# Antibody Fv variants against a bacterial toxin

Target, a bacterial toxin: MNTLPDTHVREASGCPSPVTIWQTLLTRLLDQHYGLTLNDTPFADERVIEQHIEAGISLCDAVNFLVEKYALVRTDQPGFSACTRSPLINSIDILRARRVTGLMTRDNYRTVNNITLGKHPEAK

Starting Fv, numbered sequentially along each chain: VH: QVQLVQSGAEVKKPGASVKVSCKAFGYTFTRSSMHWVRQAPGQGLEWVGWIMLYRGKTRYAQKFQGRVTMTRDTSISTAYMELSRLRSDDTAVYYCARLVKQLKGPAEDYWGQGTMVTVSS VL: DIQMTQSPSSVSASVGDRVTIACQASQSVFDELNWYQQRPGKAPQLLIYKATNLQSGVPSRFSGSGSGTDFTLTINSLQPEDFATYYCQQDLGFPMTFGGGTKLEIK

A model of the two together, with the target as the first chain:
């Protein structure tokens, strides 16, 4: 068993909840790309996350909505210029965050993939 | 400085379609998104949807899914909203709006003048 | 969807009066609540953003308060130009939703 991240995010005997998956990935994405915490955003409130999941909103779209709404700039790009580079995140950024946070295991891959793409989070 | 100018009023019959345009002036069109909001006569404001102008990604309010299409032409800084299978309760003023709230500093909210769409037999 | 409920739906008041308008969200919207003014025949104009911040050019007689689910717009010492319809609006995420509006009429 070499999938330690599953045991770190699991609150019960099964899989991490969709809300926990969103909290984990949002925490990483906001910090990595914008230097923000969950508490700097409405996603500090779990009910906000639940609403987005129930609405079928992808994780990428949720972050990019904040980027456009607040005119956020990326902090992880050398030589930053708002005129020459997109401030948006993409699917590769999502995959990297999943890998770093242990959400790419054989046991969680499909569930996490569905939840991050805004597909039916029936387990909630 | 920033200005959103919409196409003129339309009169349509039930079952037809309407396409409203919104031309932007005074800012970099592709660095923001466009919202569409409607208001039936004597009624409140209702969000119709949103388009990310850079990539063209859209989100629509549930009641308009399948009937609304939002597009843009970046070469002329113009956003479009098309509503199909019109019915009488689609009679409303349709607004485009740029709605940006900064974490620090003032909001950059700009609205078009509105386009009256009347659906009657 | 987050439902926004405004009260009252209309109010009659005189120049110089103080008016309060309430807005309640069906779920917490944090501080992601805005107030708009709409004069007859005109597009909405932003008054208050993020619950309490006055938009540039808005007179200081307007103020916003609240967080979470309960919000208030207050207009001190009404002026003739304040007779309009007022909307609260949440922009936490999709879909954005508006309150039903409060029509402020001259008495």
């Amino acid at each position: 068993m070499n999938t330690l991240p599953d045991t770190h995010v699991r609150e019960a005997s099964g899989c991490p909840s969709p809300v926990t998956i969103w909290q984990t990935l949002l925490t990483r994405l906001l910090d990595q790309h914008y230097g923000l915490t969950l508490n700097d955003t409405p996603f500090a409130d779990e009910r906000v996350i639940e609403q987005h999941i129930e609405a079928g909103i992808s994780l990428c779209d949720a972050v990019n909505f904040l980027v456009e709404k607040y005119a956020l700039v990326r902090t992880d790009q050398p030589g930053f210029s708002a005129c020459t580079r997109s401030p948006l995140i993409n699917s590769i950024d999502i995959l990297r965050a999943r890998r770093v946070t242990g959400l790419m295991t054989r046991d969680n891959y499909r569930t996490v993939n569905n939840i991050t793409l805004g597909k039916h989070p029936e387990a909630k | 400085q920033v200005q959103l100018v919409q196409s003129g009023a339309e009169v349509k019959k039930p079952g037809a379609s309407v396409k409203v345009s919104c031309k932007a002036f005074g800012y970099t069109f592709t660095r923001s998104s466009m919202h569409w909001v409607r208001q039936a006569p004597g009624q409140g404001l209702e969000w119709v949807g949103w388009i990310m102008l850079y990539r063209g990604k859209t989100r629509y309010a549930q009641k308009f899914q399948g009937r609304v299409t939002m597009t843009r032409d970046t070469s002329i800084s113009t956003a479009y909203m098309e509503l199909s299978r019109l019915r009488s309760d689609d009679t409303a003023v349709y607004y485009c709006a740029r709605l940006v709230k900064q974490l620090k500093g003032p909001a950059e909210d700009y609205w078009g003048q509105g386009t009256m769409v009347t659906v009657s037999s | 969807d987050i439902q926004m409920t405004q009260s009252p739906s209309s109010v009659s008041a005189s120049v110089g009066d103080r008016v309060t308008i309430a807005c309640q969200a069906s779920q917490s919207v944090f501080d992601e609540l805005n107030w708009y003014q709409q004069r007859p025949g005109k597009a909405p104009q932003l008054l208050i953003y993020k619950a309490t911040n006055l938009q540039s050019g808005v007179p200081s007689r307007f103020s916003g308060s609240g967080s979470g689910t309960d919000f208030t717009l207050t207009i001190n010492s009404l002026q003739p130009e304040d007779f309009a319809t007022y909307y609260c609006q949440q922009d936490l995420g999709f879909p954005m939703t508006f309150g039903g509006g409060t029509k402020l009429e001259i008495k």

All structures and outcomes here are computed predictions, and none has been confirmed by experiment.

1. Light L92I, in CDR-L3, leaves predicted binding about the same. Leucine rests against target V48, whereas isoleucine lies against target P42, so one nonpolar contact seems to substitute for another. The starting design remains the template, the best design so far, on which each step builds.

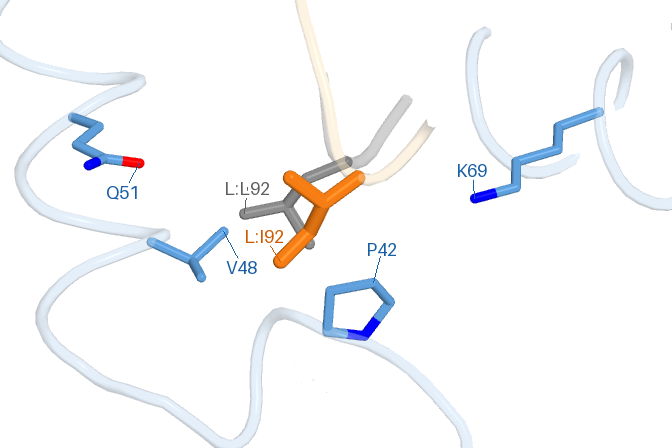
Light L92I, with the old side chain in gray, the new one in orange and target P42, V48, Q51 and K69 in blue. Here and below, any dashes link polar atoms that lie close in one sampled model; some don't hold up in repeat predictions, and the text doesn't count them.

2. Light L92Y comes out level with the template in the prediction. Tyrosine keeps the contact with target V48 and reaches target Q51, adding packing and a hydrogen bond. These additions bring no evident benefit, and leucine stays.

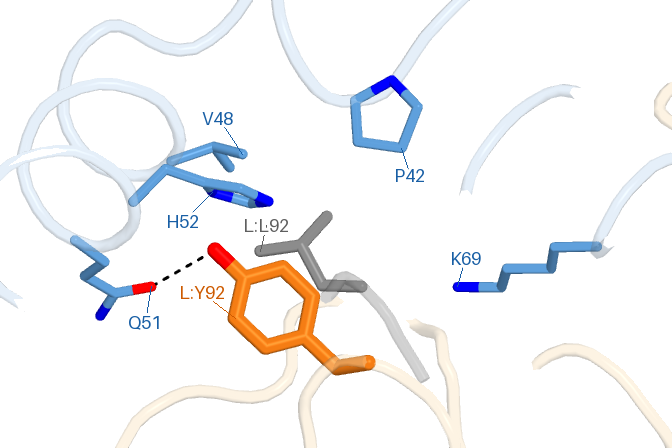
Light L92Y beside target P42, V48, Q51, H52 and K69.

3. Heavy M52N, in CDR-H2, is predicted to impair binding. Methionine lies against target E68 and L88. The shorter, polar asparagine may be unable to replace that packing, although the variant cannot be placed reliably enough to tell. The template is unchanged.

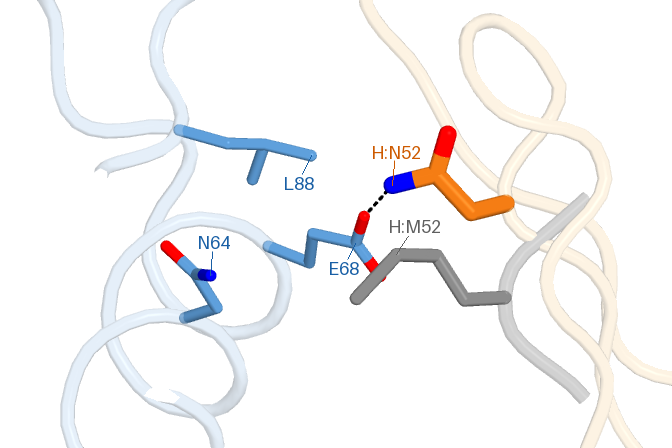
Heavy M52N with target N64, E68 and L88.

4. With light F30S/M96R, computed binding goes up sharply. In CDR-L1, serine grazes target P42 and V48, where phenylalanine has no consistent contact. In CDR-L3, arginine gives up methionine's packing against target F65 and only brushes target K69. Elsewhere, heavy R59 now meets target F65 and light Q27 meets target Q51, while heavy K101 loses its packing against target Y70. The gain may reflect a resettling of the interface, and neither mutation can be credited alone. Both enter the template.

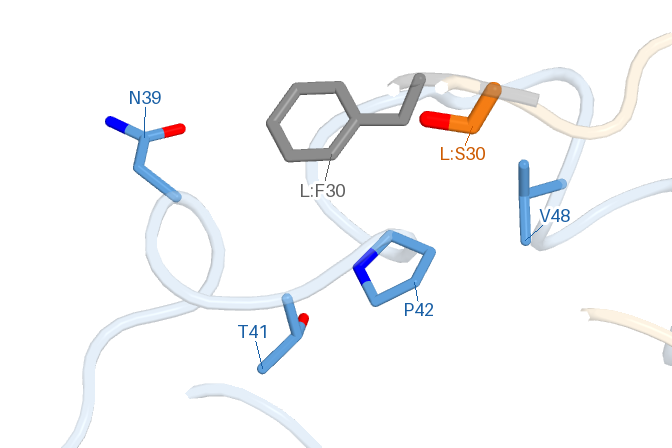
Light F30S near target N39, T41, P42 and V48.

5. Light D91I, in CDR-L3, comes out far behind in the prediction. Aspartate holds target K69 through a salt bridge, a backbone hydrogen bond and packing. The variant's placement is uncertain, but isoleucine cannot pair with lysine's positive charge, which probably explains the loss. The template keeps aspartate.

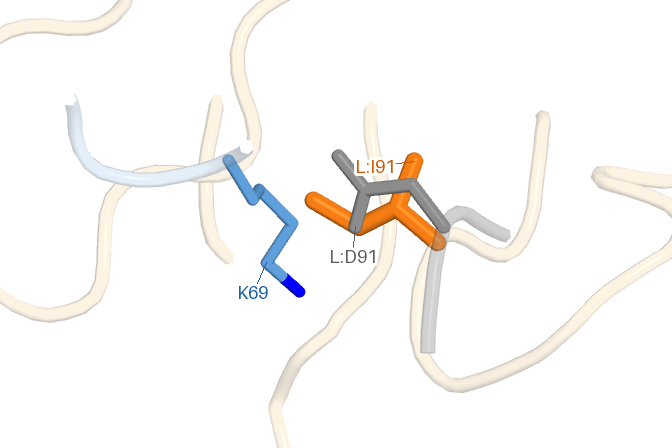
Light D91I, laid onto the template's pose, with target K69.

6. Light L92F is predicted to impair binding severely and is not kept. Leucine now sits against both target P42 and V48, and the phenylalanine variant has no dependable modelled position. Ring size alone is a doubtful explanation, since tyrosine is tolerated in step 2. The missing hydroxyl or the changed template may matter.

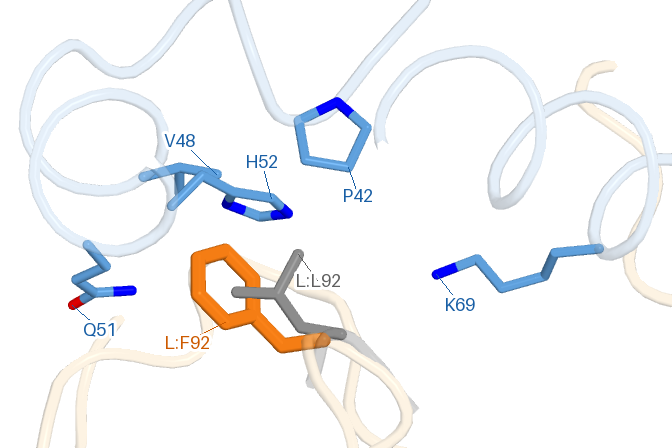
Light L92F, overlaid on the template's pose, with target P42, V48, Q51, H52 and K69.

7. Heavy V100G, in CDR-H3, makes a much poorer predicted binder. Valine only skims target E68, K69, Y70 and A71, and the variant's contacts are uncertain, so direct packing explains little. Glycine may loosen the loop or leave a cavity. Valine is retained.

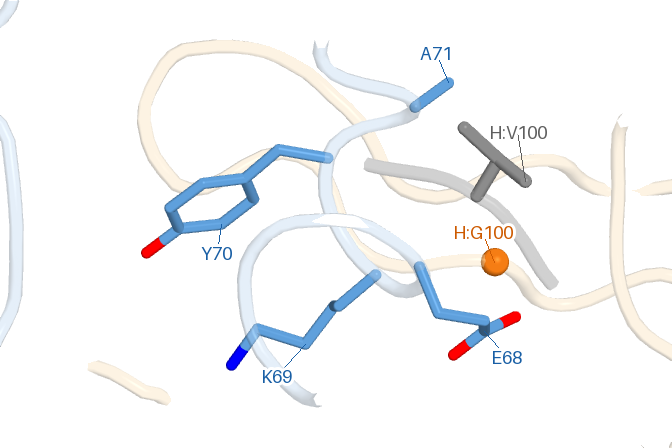
Heavy V100G, superimposed on the template's pose, with target E68, K69, Y70 and A71.

8. Light G93I, in CDR-L3, is predicted to improve binding greatly. Glycine has no lasting contact, while isoleucine settles against target Q51 and H52, plausibly covering helix surface that was left open. Heavy H35 gains a hydrogen bond to target E68, and heavy Y54 packs against target T84 and bonds to its backbone. In exchange, heavy S33 loses a backbone hydrogen bond to target E68, and heavy W50 and R55 lose packing against target F65 and L88, respectively. The mutation joins the template.

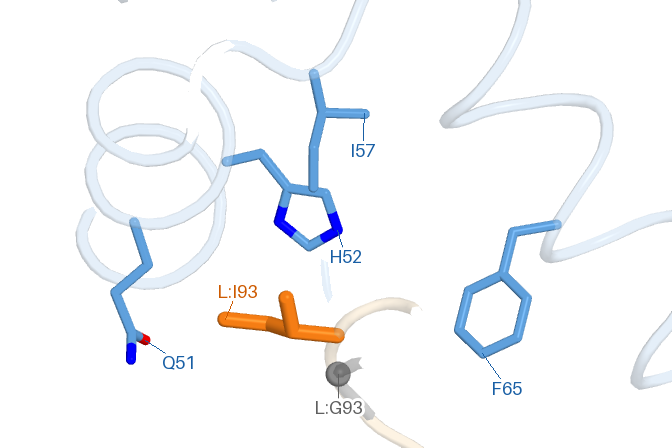
Light G93I with target Q51, H52, I57 and F65.

9. Light F94P, in CDR-L3, comes out ahead in the prediction. Proline preserves phenylalanine's contact with target F65 and also touches target I57. A compact residue may fit this nonpolar patch more easily than a bulky aromatic ring. Light R96 also gains packing against target F65, and this variant becomes the template.

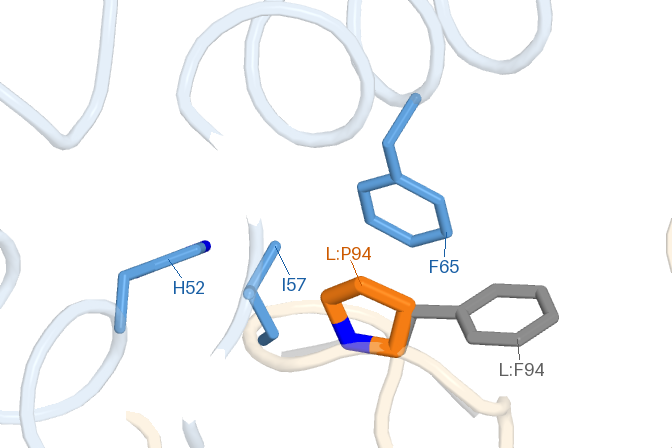
Light F94P next to target H52, I57 and F65.

10. Heavy R98Y, in CDR-H3, makes little difference to computed binding. Arginine has only a glancing contact with target A71 and tyrosine has no consistent partner, suggesting that the position contributes little directly. The template stays as it is.

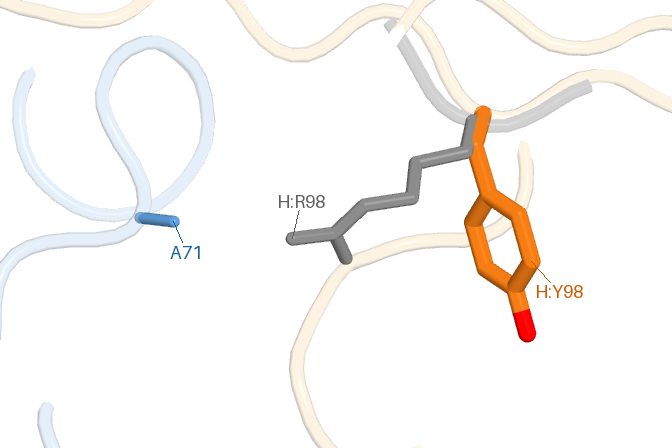
Heavy R98Y near target A71.

11. Light P94S is about as good a predicted binder as the template. Serine still meets target F65 but loses target I57. This suggests that the gain in step 9 owes more to removing phenylalanine's bulk than to proline's rigidity or its added contact. Proline stays in the template.

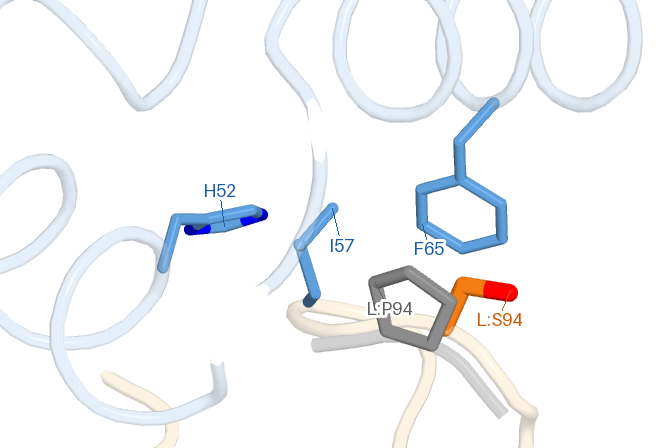
Light P94S with target H52, I57 and F65.

12. With heavy R31E, in CDR-H1, computed binding holds roughly steady. Arginine lies along target A82 and C83, while glutamate makes no persistent contact. Neither that packing nor the positive charge appears important. The mutation is not carried forward.

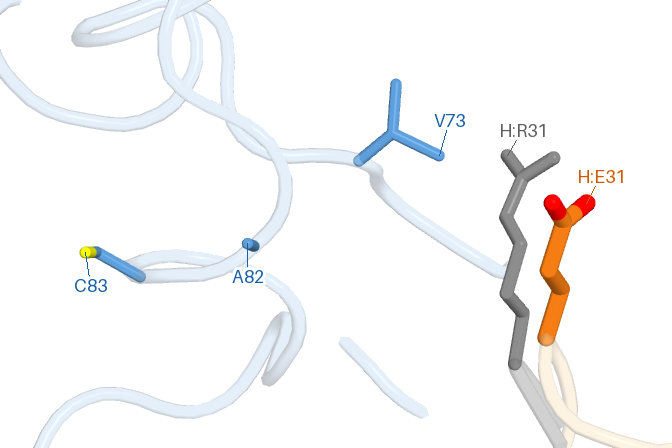
Heavy R31E beside target V73, A82 and C83.

13. Light D91R sends computed binding down steeply. It replaces the salt-bridge partner of target K69 with a longer, positive side chain, and no reliable arrangement of the complex emerges. Repulsion may contribute, but the loss with neutral isoleucine in step 5 points to the missing carboxylate as the shared cause. Aspartate remains.

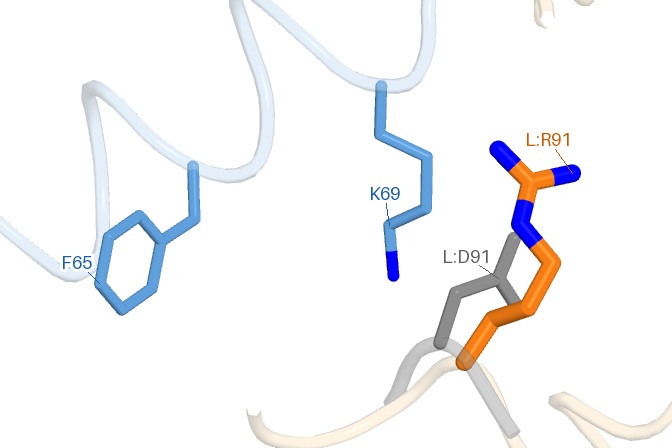
Light D91R with target F65 and K69.

14. Light R96F falls far behind the template in the prediction. By this stage arginine packs against target F65 and forms a salt bridge with target E68, and phenylalanine maintains neither. Heavy H35 also loses its hydrogen bond to target E68, and heavy M52 moves from target P87 and L88 to N64. Renewed contacts of heavy S33 with target E68 and heavy W50 with target F65 apparently do not compensate. The charge pair probably matters, and arginine is kept.

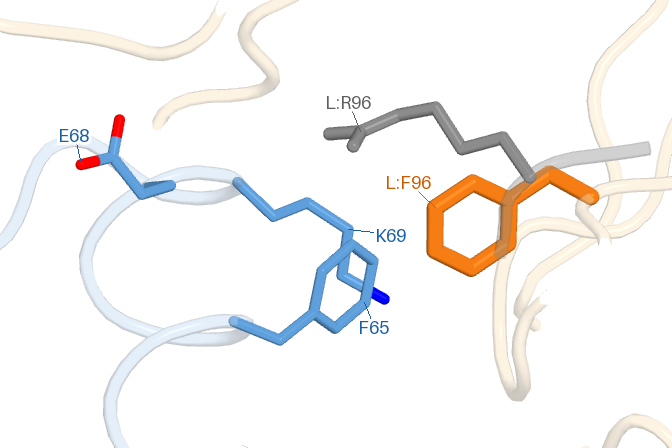
Light R96F with target F65, E68 and K69.

15. Heavy M52V/light R96Q gives a poorer predicted binder. Valine keeps methionine's contact with target E68 but not P87 or L88. Glutamine still touches target F65 but lacks arginine's salt bridge to target E68. Heavy H35 and W50 also lose contacts with target E68, as does heavy Y54 with target R85. Meanwhile, heavy W50 picks up target F65, and heavy R55 reaches target L88 and the backbone of I89. Shorter reach, lost charge or both could be responsible, and neither mutation is adopted.

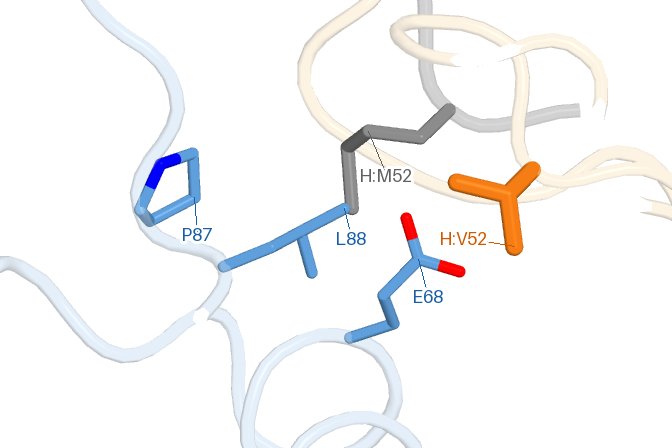
Heavy M52V with target E68, P87 and L88.

The best design overall is the template from step 9, which carries light F30S/G93I/F94P/M96R and is a far better predicted binder than the start.

Its sequence: VH: QVQLVQSGAEVKKPGASVKVSCKAFGYTFTRSSMHWVRQAPGQGLEWVGWIMLYRGKTRYAQKFQGRVTMTRDTSISTAYMELSRLRSDDTAVYYCARLVKQLKGPAEDYWGQGTMVTVSS VL: DIQMTQSPSSVSASVGDRVTIACQASQSVSDELNWYQQRPGKAPQLLIYKATNLQSGVPSRFSGSGSGTDFTLTINSLQPEDFATYYCQQDLIPPRTFGGGTKLEIK

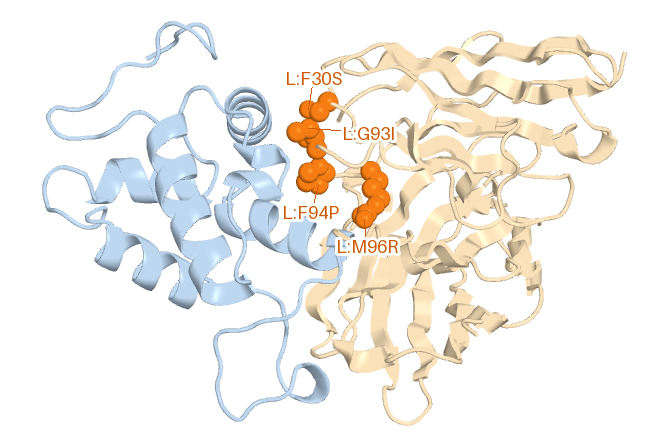
The whole final complex, with the target in pale blue, the binder in pale orange and the side chains that differ from the start as orange spheres.

Against this target, the predictions favor complementary charges around target E68 and K69. Light D91 and E32 pair with the lysine, while light R96 pairs with the glutamate, supported by a hydrogen bond from heavy H35. Of these, the mutations most clearly support an acidic residue at light 91 and arginine at light 96.

Around that center, they favor fitted packing: isoleucine at light 93 against target Q51 and H52, a compact proline or serine at light 94 beside target F65, and leucine at light 92 over target P42 and V48, though isoleucine and tyrosine do about as well there in the starting design. On the heavy chain, they favor valine at 100 and a long, nonpolar methionine at 52 that reaches target L88. Heavy 31 and 98 tolerate the replacements tried.

The changes to avoid, according to the predictions, are removing the acid at light 91, placing phenylalanine at light 92, 94 or 96, leaving only glycine at light 93 or heavy 100, and putting a short polar side chain at heavy 52.